User: Which surface does this nanobody cover on its target, a type II toxin-antitoxin system HicB family antitoxin from Cytophagales?

Target: MEKKHPEEHIKINRTKSERRFQAELRLVSFKDGEFFMNYIPSLNLTGYGDTDEEARHMLMDIVLKDYIDNLMHLPESDLYIELRQYGWVRKPFLTKQLRNIQFLDTNTIKDTFNLPAETVIEEKYVTA

Starting nanobody: EVQLLESGGGLVQPGGSLRLSCAASGFYVGFNQMSWVRQAPGKGPEWVSGIGNSESYTYYAASVKGRFTISRDNSKNTLYLQMNSLRAEDTAVYYCARAPIPRSSFPNVPRGQGTLVTVSS

Predicted starting complex, target first:
Amino acid sequence: MEKKHPEEHIKINRTKSERRFQAELRLVSFKDGEFFMNYIPSLNLTGYGDTDEEARHMLMDIVLKDYIDNLMHLPESDLYIELRQYGWVRKPFLTKQLRNIQFLDTNTIKDTFNLPAETVIEEKYVTA
Amino acid sequence: EVQLLESGGGLVQPGGSLRLSCAASGFYVGFNQMSWVRQAPGKGPEWVSGIGNSESYTYYAASVKGRFTISRDNSKNTLYLQMNSLRAEDTAVYYCARAPIPRSSFPNVPRGQGTLVTVSS
């Protein structure tokens, strides 16, 4: 039996009349000491708070939105350079679409944040 | 390559002020969540302050809230930490980092050599 996880993707449309960013992103959540954390590994963005809901709101409604706004104001080449540092590459022949060639598994995330091995990491995919 | 250079530390009396700087290259400071982390002699790293990828979204550890102010100048690609009303327990080496804001420990990310702040009467 083979189990596959959903793929992350980004689609960017920048014309004179349209500036549109669409994405399906992996979001992980966990506790780090007293704080609830939400994290998007493929963009290295975090939200945190006293509850999971507060952490998710910070990440999805503030941090991610601000990142997208900044990204969409870059010159085109700088936009793709910025995303490439996190593993995002443009698809051949579908250059408005990107895929991620990196994947931080849960053990790597635990090591990155110096979390106890028994930390429960929950994962879901979100639309942006 | 990513490089970070902290400066502005020094010896100061309790109640004094210092402004730390972090000059960054290899990435845009304004696009990243940035943090200040400190490490006192013989202690583990302690997160001090963070700034989101928007200038209006700043965070502080309870021990420094009201006394420290994080900011940045995107035109100079530089992060700042204004430290007021300094106390002996603020003595530490201060580092800046391009990091998600982890509360329990400092992640293994590139950072500079740090800048020493000593608060002593």
């Amino acid at each position: 039996m083979e189990k596959k996880h959903p793929e992350e993707h980004i689609k960017i449309n920048r014309t004179k009349s349209e500036r549109r960013f669409q994405a399906e992103l992996r979001l992980v959540s966990f506790k780090d000491g007293e704080f609830f954390m939400n994290y998007i590994p493929s963009l290295n963005l975090t939200g945190y708070g006293d509850t999971d809901e507060e952490a998710r709101h910070m990440l999805m409604d503030i941090v991610l939105k601000d990142y997208i706004d900044n990204l969409m104001h870059l010159p085109e080449s700088d936009l793709y350079i910025e995303l490439r540092q996190y593993g995002w590459v443009r698809k051949p022949f579908l250059t408005k679409q990107l895929r991620n060639i990196q994947f931080l598994d849960t053990n790597t995330i635990k090591d990155t944040f110096n979390l106890p091995a028994e930390t429960v990491i929950e994962e879901k995919y979100v639309t942006a | 390559e990513v490089q970070l250079l902290e400066s502005g530390g020094g010896l100061v009396q309790p109640g004094g002020s210092l402004r730390l700087s972090c000059a960054a290259s290899g990435f845009y400071v304004g696009f990243n969540q940035m943090s200040w982390v400190r490490q006192a002699p013989g202690k583990g790293p302690e997160w001090v302050s963070g700034i989101g990828n928007s200038e209006s979204y700043t965070y502080y550890a309870a021990s420094v809230k009201g006394r420290f102010t994080i900011s940045r100048d995107n035109s100079k690609n530089t992060l700042y930490l204004q430290m007021n009303s300094l106390r002996a327990e603020d003595t530490a080496v201060y580092y800046c980092a391009r990091a998600p804001i982890p509360r329990s420990s400092f992640p293994n990310v590139p950072r500079g050599q740090g800048t020493l702040v000593t608060v002593s009467s």

Reply: CDR1 and CDR2 lie mainly against helices bearing target D66, N70 and Y86, while CDR3 reaches over the strands around target T46 toward target F113. Numbering is sequential along each chain, and residues not marked as the target's are the binder's. All structures and outcomes here are computed, and none is confirmed by experiment.

User: S54 in CDR2 grazes target D66. What does S54T do?

Reply: Predicted affinity holds steady, so the parent sequence stays. Threonine, with its extra methyl, rests against target D66 to no evident benefit.

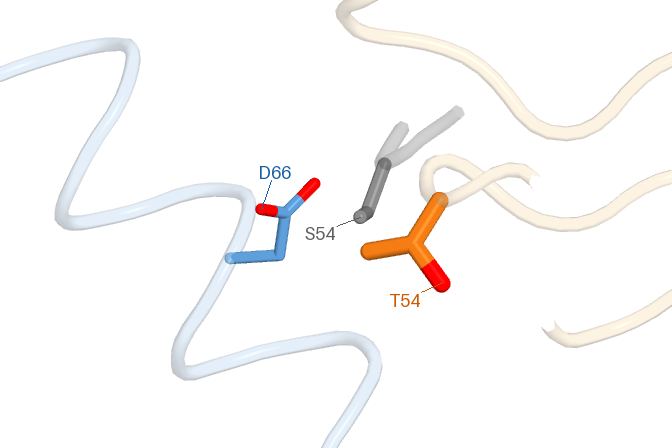
S54T beside target D66, with the old side chain gray, the new one orange and target residues blue. Only one of the repeated predictions is pictured each time, with dashes for its possible hydrogen bonds; some don't hold up in repeat predictions, and the text doesn't count them.

User: P100 in CDR3 sits against target N44, T46 and F113. What about P100L?

Reply: Predicted affinity rises, and this mutant becomes the parent sequence. L100 meets target Y48, and its backbone hydrogen-bonds to target T46. Proline lacks an amide hydrogen, so replacing it plausibly helps the loop pair with that strand.

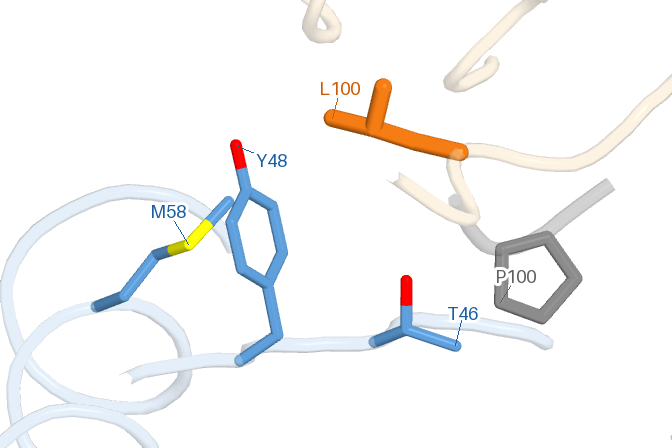
P100L near target T46, Y48 and M58, with the old binder overlaid on the new pose.

User: And A99L with I101F? A99 has no steady contact, and I101 touches target F113.

Reply: This mutant is more likely to bind, by the model, and both mutations are kept. L99 reaches target T46 and F113, while F101 finds no stable partner. Leucine may fill a gap, though neither mutation is tested alone.

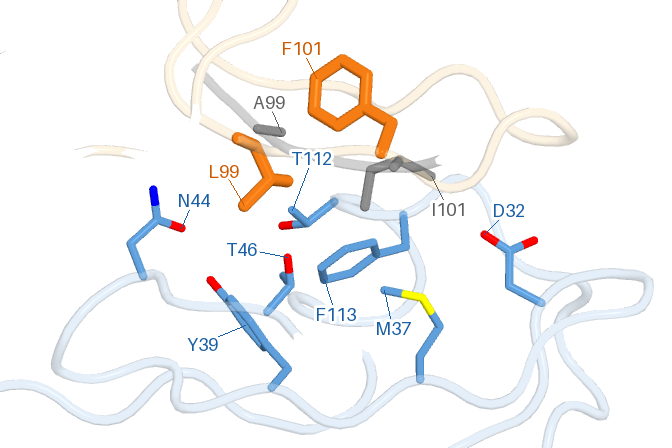
A99L and I101F near target Y39, N44, T46 and F113.

User: F31 in CDR1 contacts target Y67, N70, L71, L74 and E82, while R98 hydrogen-bonds to target N44, Q85 and Y86. How does F31L with R98D fare?

Reply: Predicted affinity falls, and the pair is dropped. L31 loses target L74, and D98 keeps only the backbone bond to target N44. Aspartate may be too short to replace arginine, but either mutation could contribute.

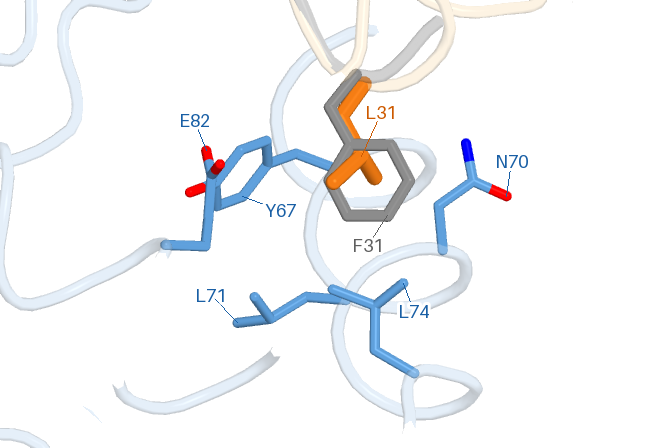
F31L among target Y67, N70, L71, L74 and E82.

User: P107 brushes target T112 and F113. What happens with P107L?

Reply: By the model, it is less likely to bind, so proline stays. Leucine makes no lasting contact, and N108 loses its backbone bond to target T112, suggesting that the bulk displaces the loop.

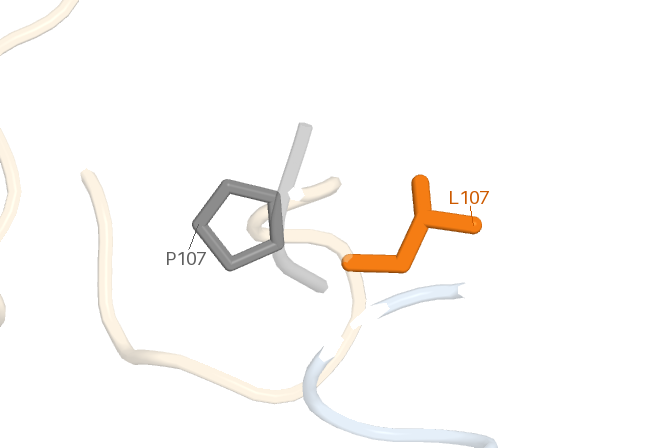
P107L, with the old binder overlaid on the new pose and no target residue close enough to draw.

User: What about Y28I, F31L, R98N and R103E? Y28 touches target L74, R103 touches target F35, and F31 and R98 sit as before.

Reply: Predicted affinity rises, and all four carry forward. I28 adds a backbone bond to target E82, and L31 retains phenylalanine's partners. N98 loses target Q85 but holds target Y86, while E103 only skims target F35. No single mutation earns the credit, but leucine seems acceptable at 31, casting suspicion on R98D earlier.

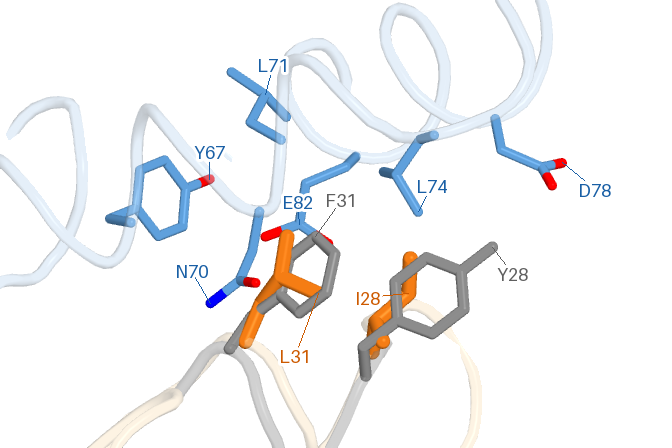
F31L and Y28I near target Y67, N70, L74 and E82.

User: N32 hydrogen-bonds to target E82 and Y86, and S105 to target D32. What comes of N32H with S105G?

Reply: The mutant is about as likely to bind, by the model, and is set aside. Histidine keeps both bonds and leans on target Y86. Glycine loses target D32, and I28 and N98 each lose a bond, so gains and losses may cancel.

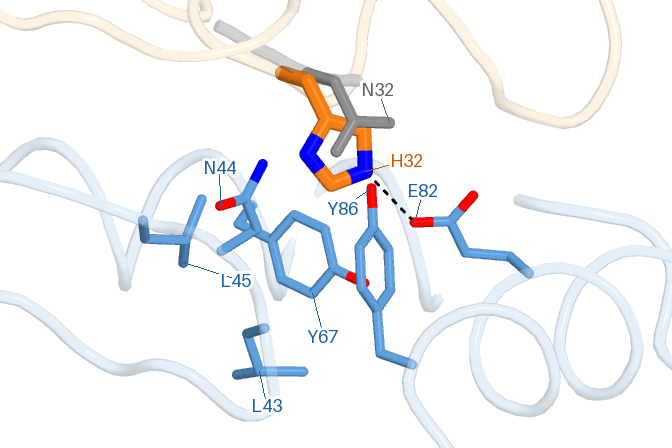
N32H near target Y67, E82 and Y86.

User: And N98R, P102G, S105G and P107G? N98 bonds to target N44 and Y86, and S105 to target D32. P102 lies against target F35, M37 and Y48, and P107 grazes target T112 and N114.

Reply: Together they raise predicted affinity and enter the parent sequence. R98 bonds to target Q85 and Y86, lying against the latter. G102 and G105 make only faint contact, but G107 pairs backbones with target T112. Arginine's reach and a more pliable loop could both help.

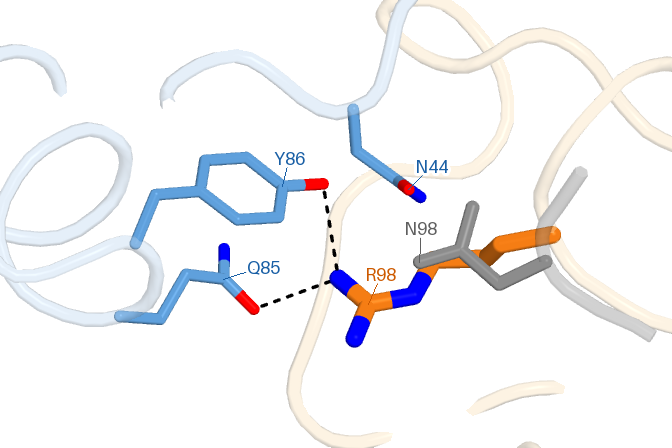
N98R beside target N44, Q85 and Y86.

User: N32 now bonds only to target Y86, and S56 has no steady partner. What about N32H with S56G?

Reply: Binding becomes more likely, by the model, and both are kept. H32 bonds to target E82 and Y86 and presses against that tyrosine. G56 stays out of contact, though S54 gains a bond to target D66. Since N32H also appears in a neutral mutant, any benefit may depend on its surroundings, or G56 may help indirectly.

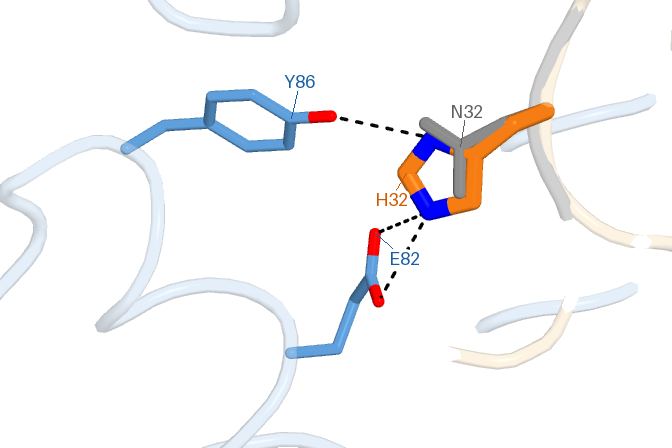
N32H beside target E82 and Y86.

User: Consider H32N, R98N, L99N and F106N. H32 and R98 both bond to and rest on target Y86. L99 contacts target Y39, N44 and F113, and F106 skims target T112 and N114.

Reply: Predicted affinity falls sharply, so the parent sequence stands. The pose shifts, and N106 bonds to target Y39 and N44. N32 and N98 preserve the hydrogen bonds but no longer rest on target Y86, while N99 merely grazes target N44. Polar bonds apparently cannot replace the lost packing.

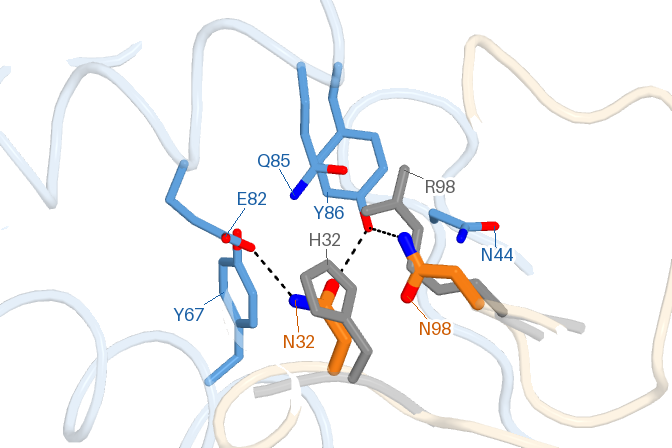
R98N and H32N near target N44, E82, Q85 and Y86.

User: E103 bonds to target D32 and E34 and touches target G33 and F35. Does E103D matter?

Reply: Predicted affinity is essentially unchanged, and glutamate stays. Aspartate keeps all those partners, so the shorter acid seems to reach well enough.

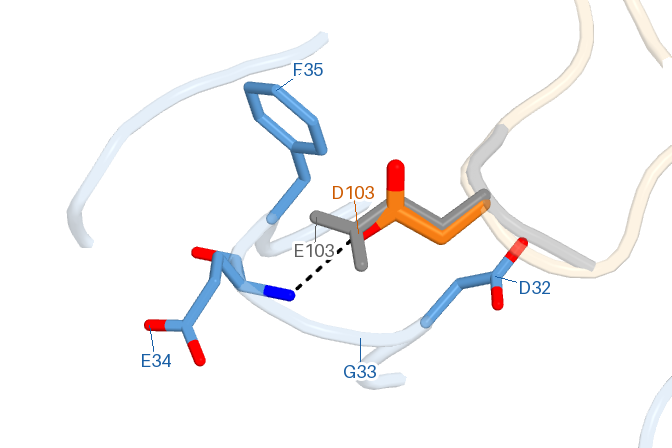
E103D beside target D32, G33, E34 and F35.

User: What of L31T, L99G, F101I and V109A? L31 contacts target Y67, N70 and E82, L99 and F101 share target F113, and V109 touches target T112.

Reply: This mutant is far less likely to bind, by the model, and is discarded. T31 touches only target L74, and the other three lose steady contact. Shrinking several hydrophobic side chains probably leaves the interface poorly filled.

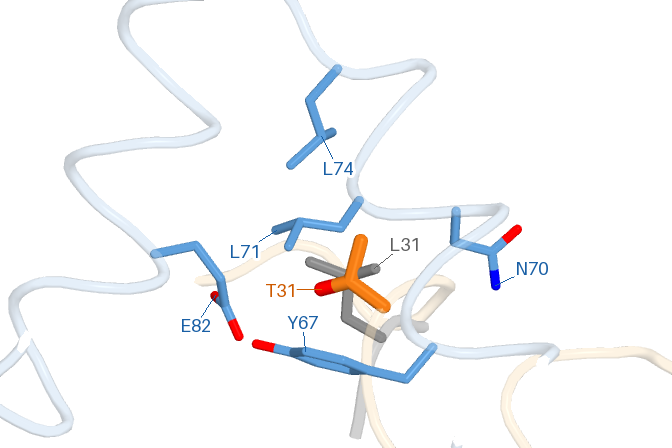
L31T among target Y67, N70, L74 and E82.

User: L100 rests on target Y48, and E103 holds target D32 through F35. How about L100P with E103Q?

Reply: A steep fall in predicted affinity follows, and neither is kept. P100 takes over L99's partners, target Y39, N44 and F113, while Q103 moves to target T112 and F113. The loop seems to slip out of place, which fits the earlier preference for leucine, though glutamine may contribute.

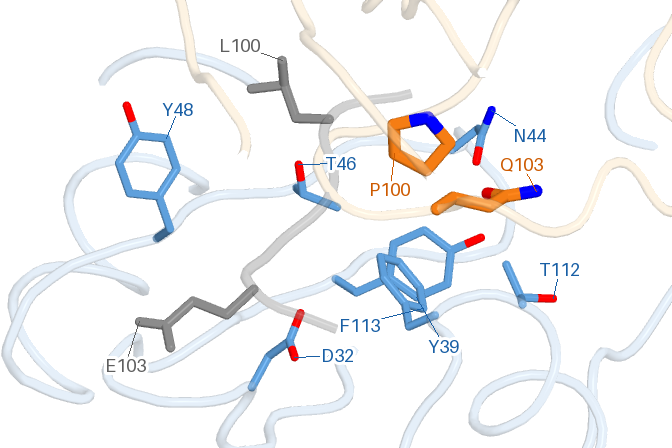
L100P and E103Q near target D32, T46, Y48 and F113.

User: And Q33S, S54N, S104Y and V109S? Q33 bonds to target T46, S54 to target D66, and S104 to target D32 and N114. V109 touches target T112.

Reply: Binding is much less likely, by the model, so the parent sequence remains. S33 and S109 lose their partners, while N54 keeps its bond. Y104 retains the backbone bonds and spreads toward target P116, but gives up serine's side-chain bond to target D32. The losses probably outweigh the added surface.

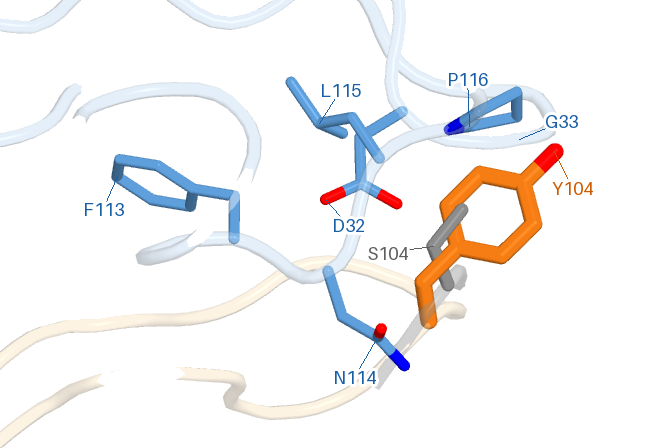
S104Y near target D32, G33, N114 and P116.

User: S104 still bonds to target D32 and N114, and G105 brushes target F113 and N114. What does S104A with G105N do?

Reply: Predicted affinity falls a long way, and both are rejected. A104 only grazes target T112, N105 bonds to target D111 and T112, and L99 and L100 lose packing. Exchanging one anchor for another may drag CDR3 off the strands.

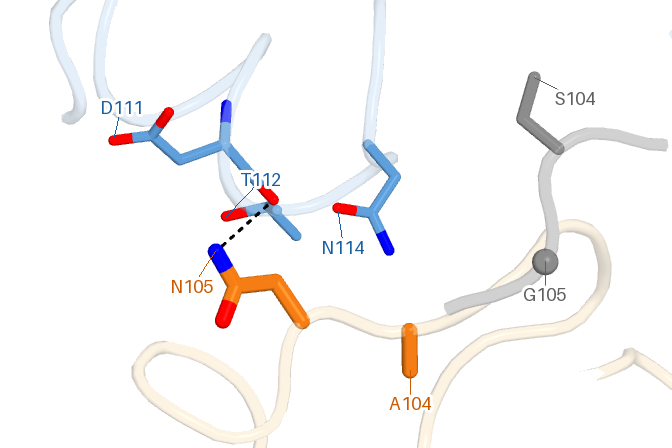
S104A and G105N near target D111, T112 and N114, with the old binder overlaid on the new pose.

User: Which design is best overall?

Reply: The parent sequence left by N32H with S56G, whose predicted affinity is far above the start's: EVQLLESGGGLVQPGGSLRLSCAASGFIVGLHQMSWVRQAPGKGPEWVSGIGNSEGYTYYAASVKGRFTISRDNSKNTLYLQMNSLRAEDTAVYYCARLLFGESGFGNVPRGQGTLVTVSS

It carries Y28I, F31L, N32H, S56G, A99L, P100L, I101F, P102G, R103E, S105G and P107G, and its interface is modelled with confidence.

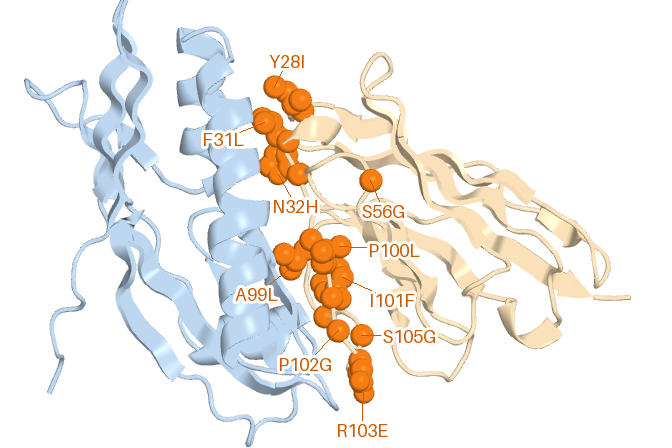
The final complex, with the target pale blue, the binder pale orange and side chains that differ from the start as orange spheres.

User: What does this target want from a binder?

Reply: Along the target's helices, the predictions favor hydrophobic side chains at 28 and 31, with H32 and R98 both bonding to and resting on target Y86. Over the strands, they favor Q33 bonding to target T46, and leucines at 99 and 100 against target Y39, F113 and Y48. Further along CDR3, they favor an acid at 103 and serine at 104 beside target D32, then glycine at 107 and valine at 109 beside target T112.

Among the gains, only P100L is isolated, so the rest are inferred from combinations. The predictions argue against proline at 100 and leucine at 107 and, more tentatively, against aspartate at 98, small or polar residues at 99, and replacing S104.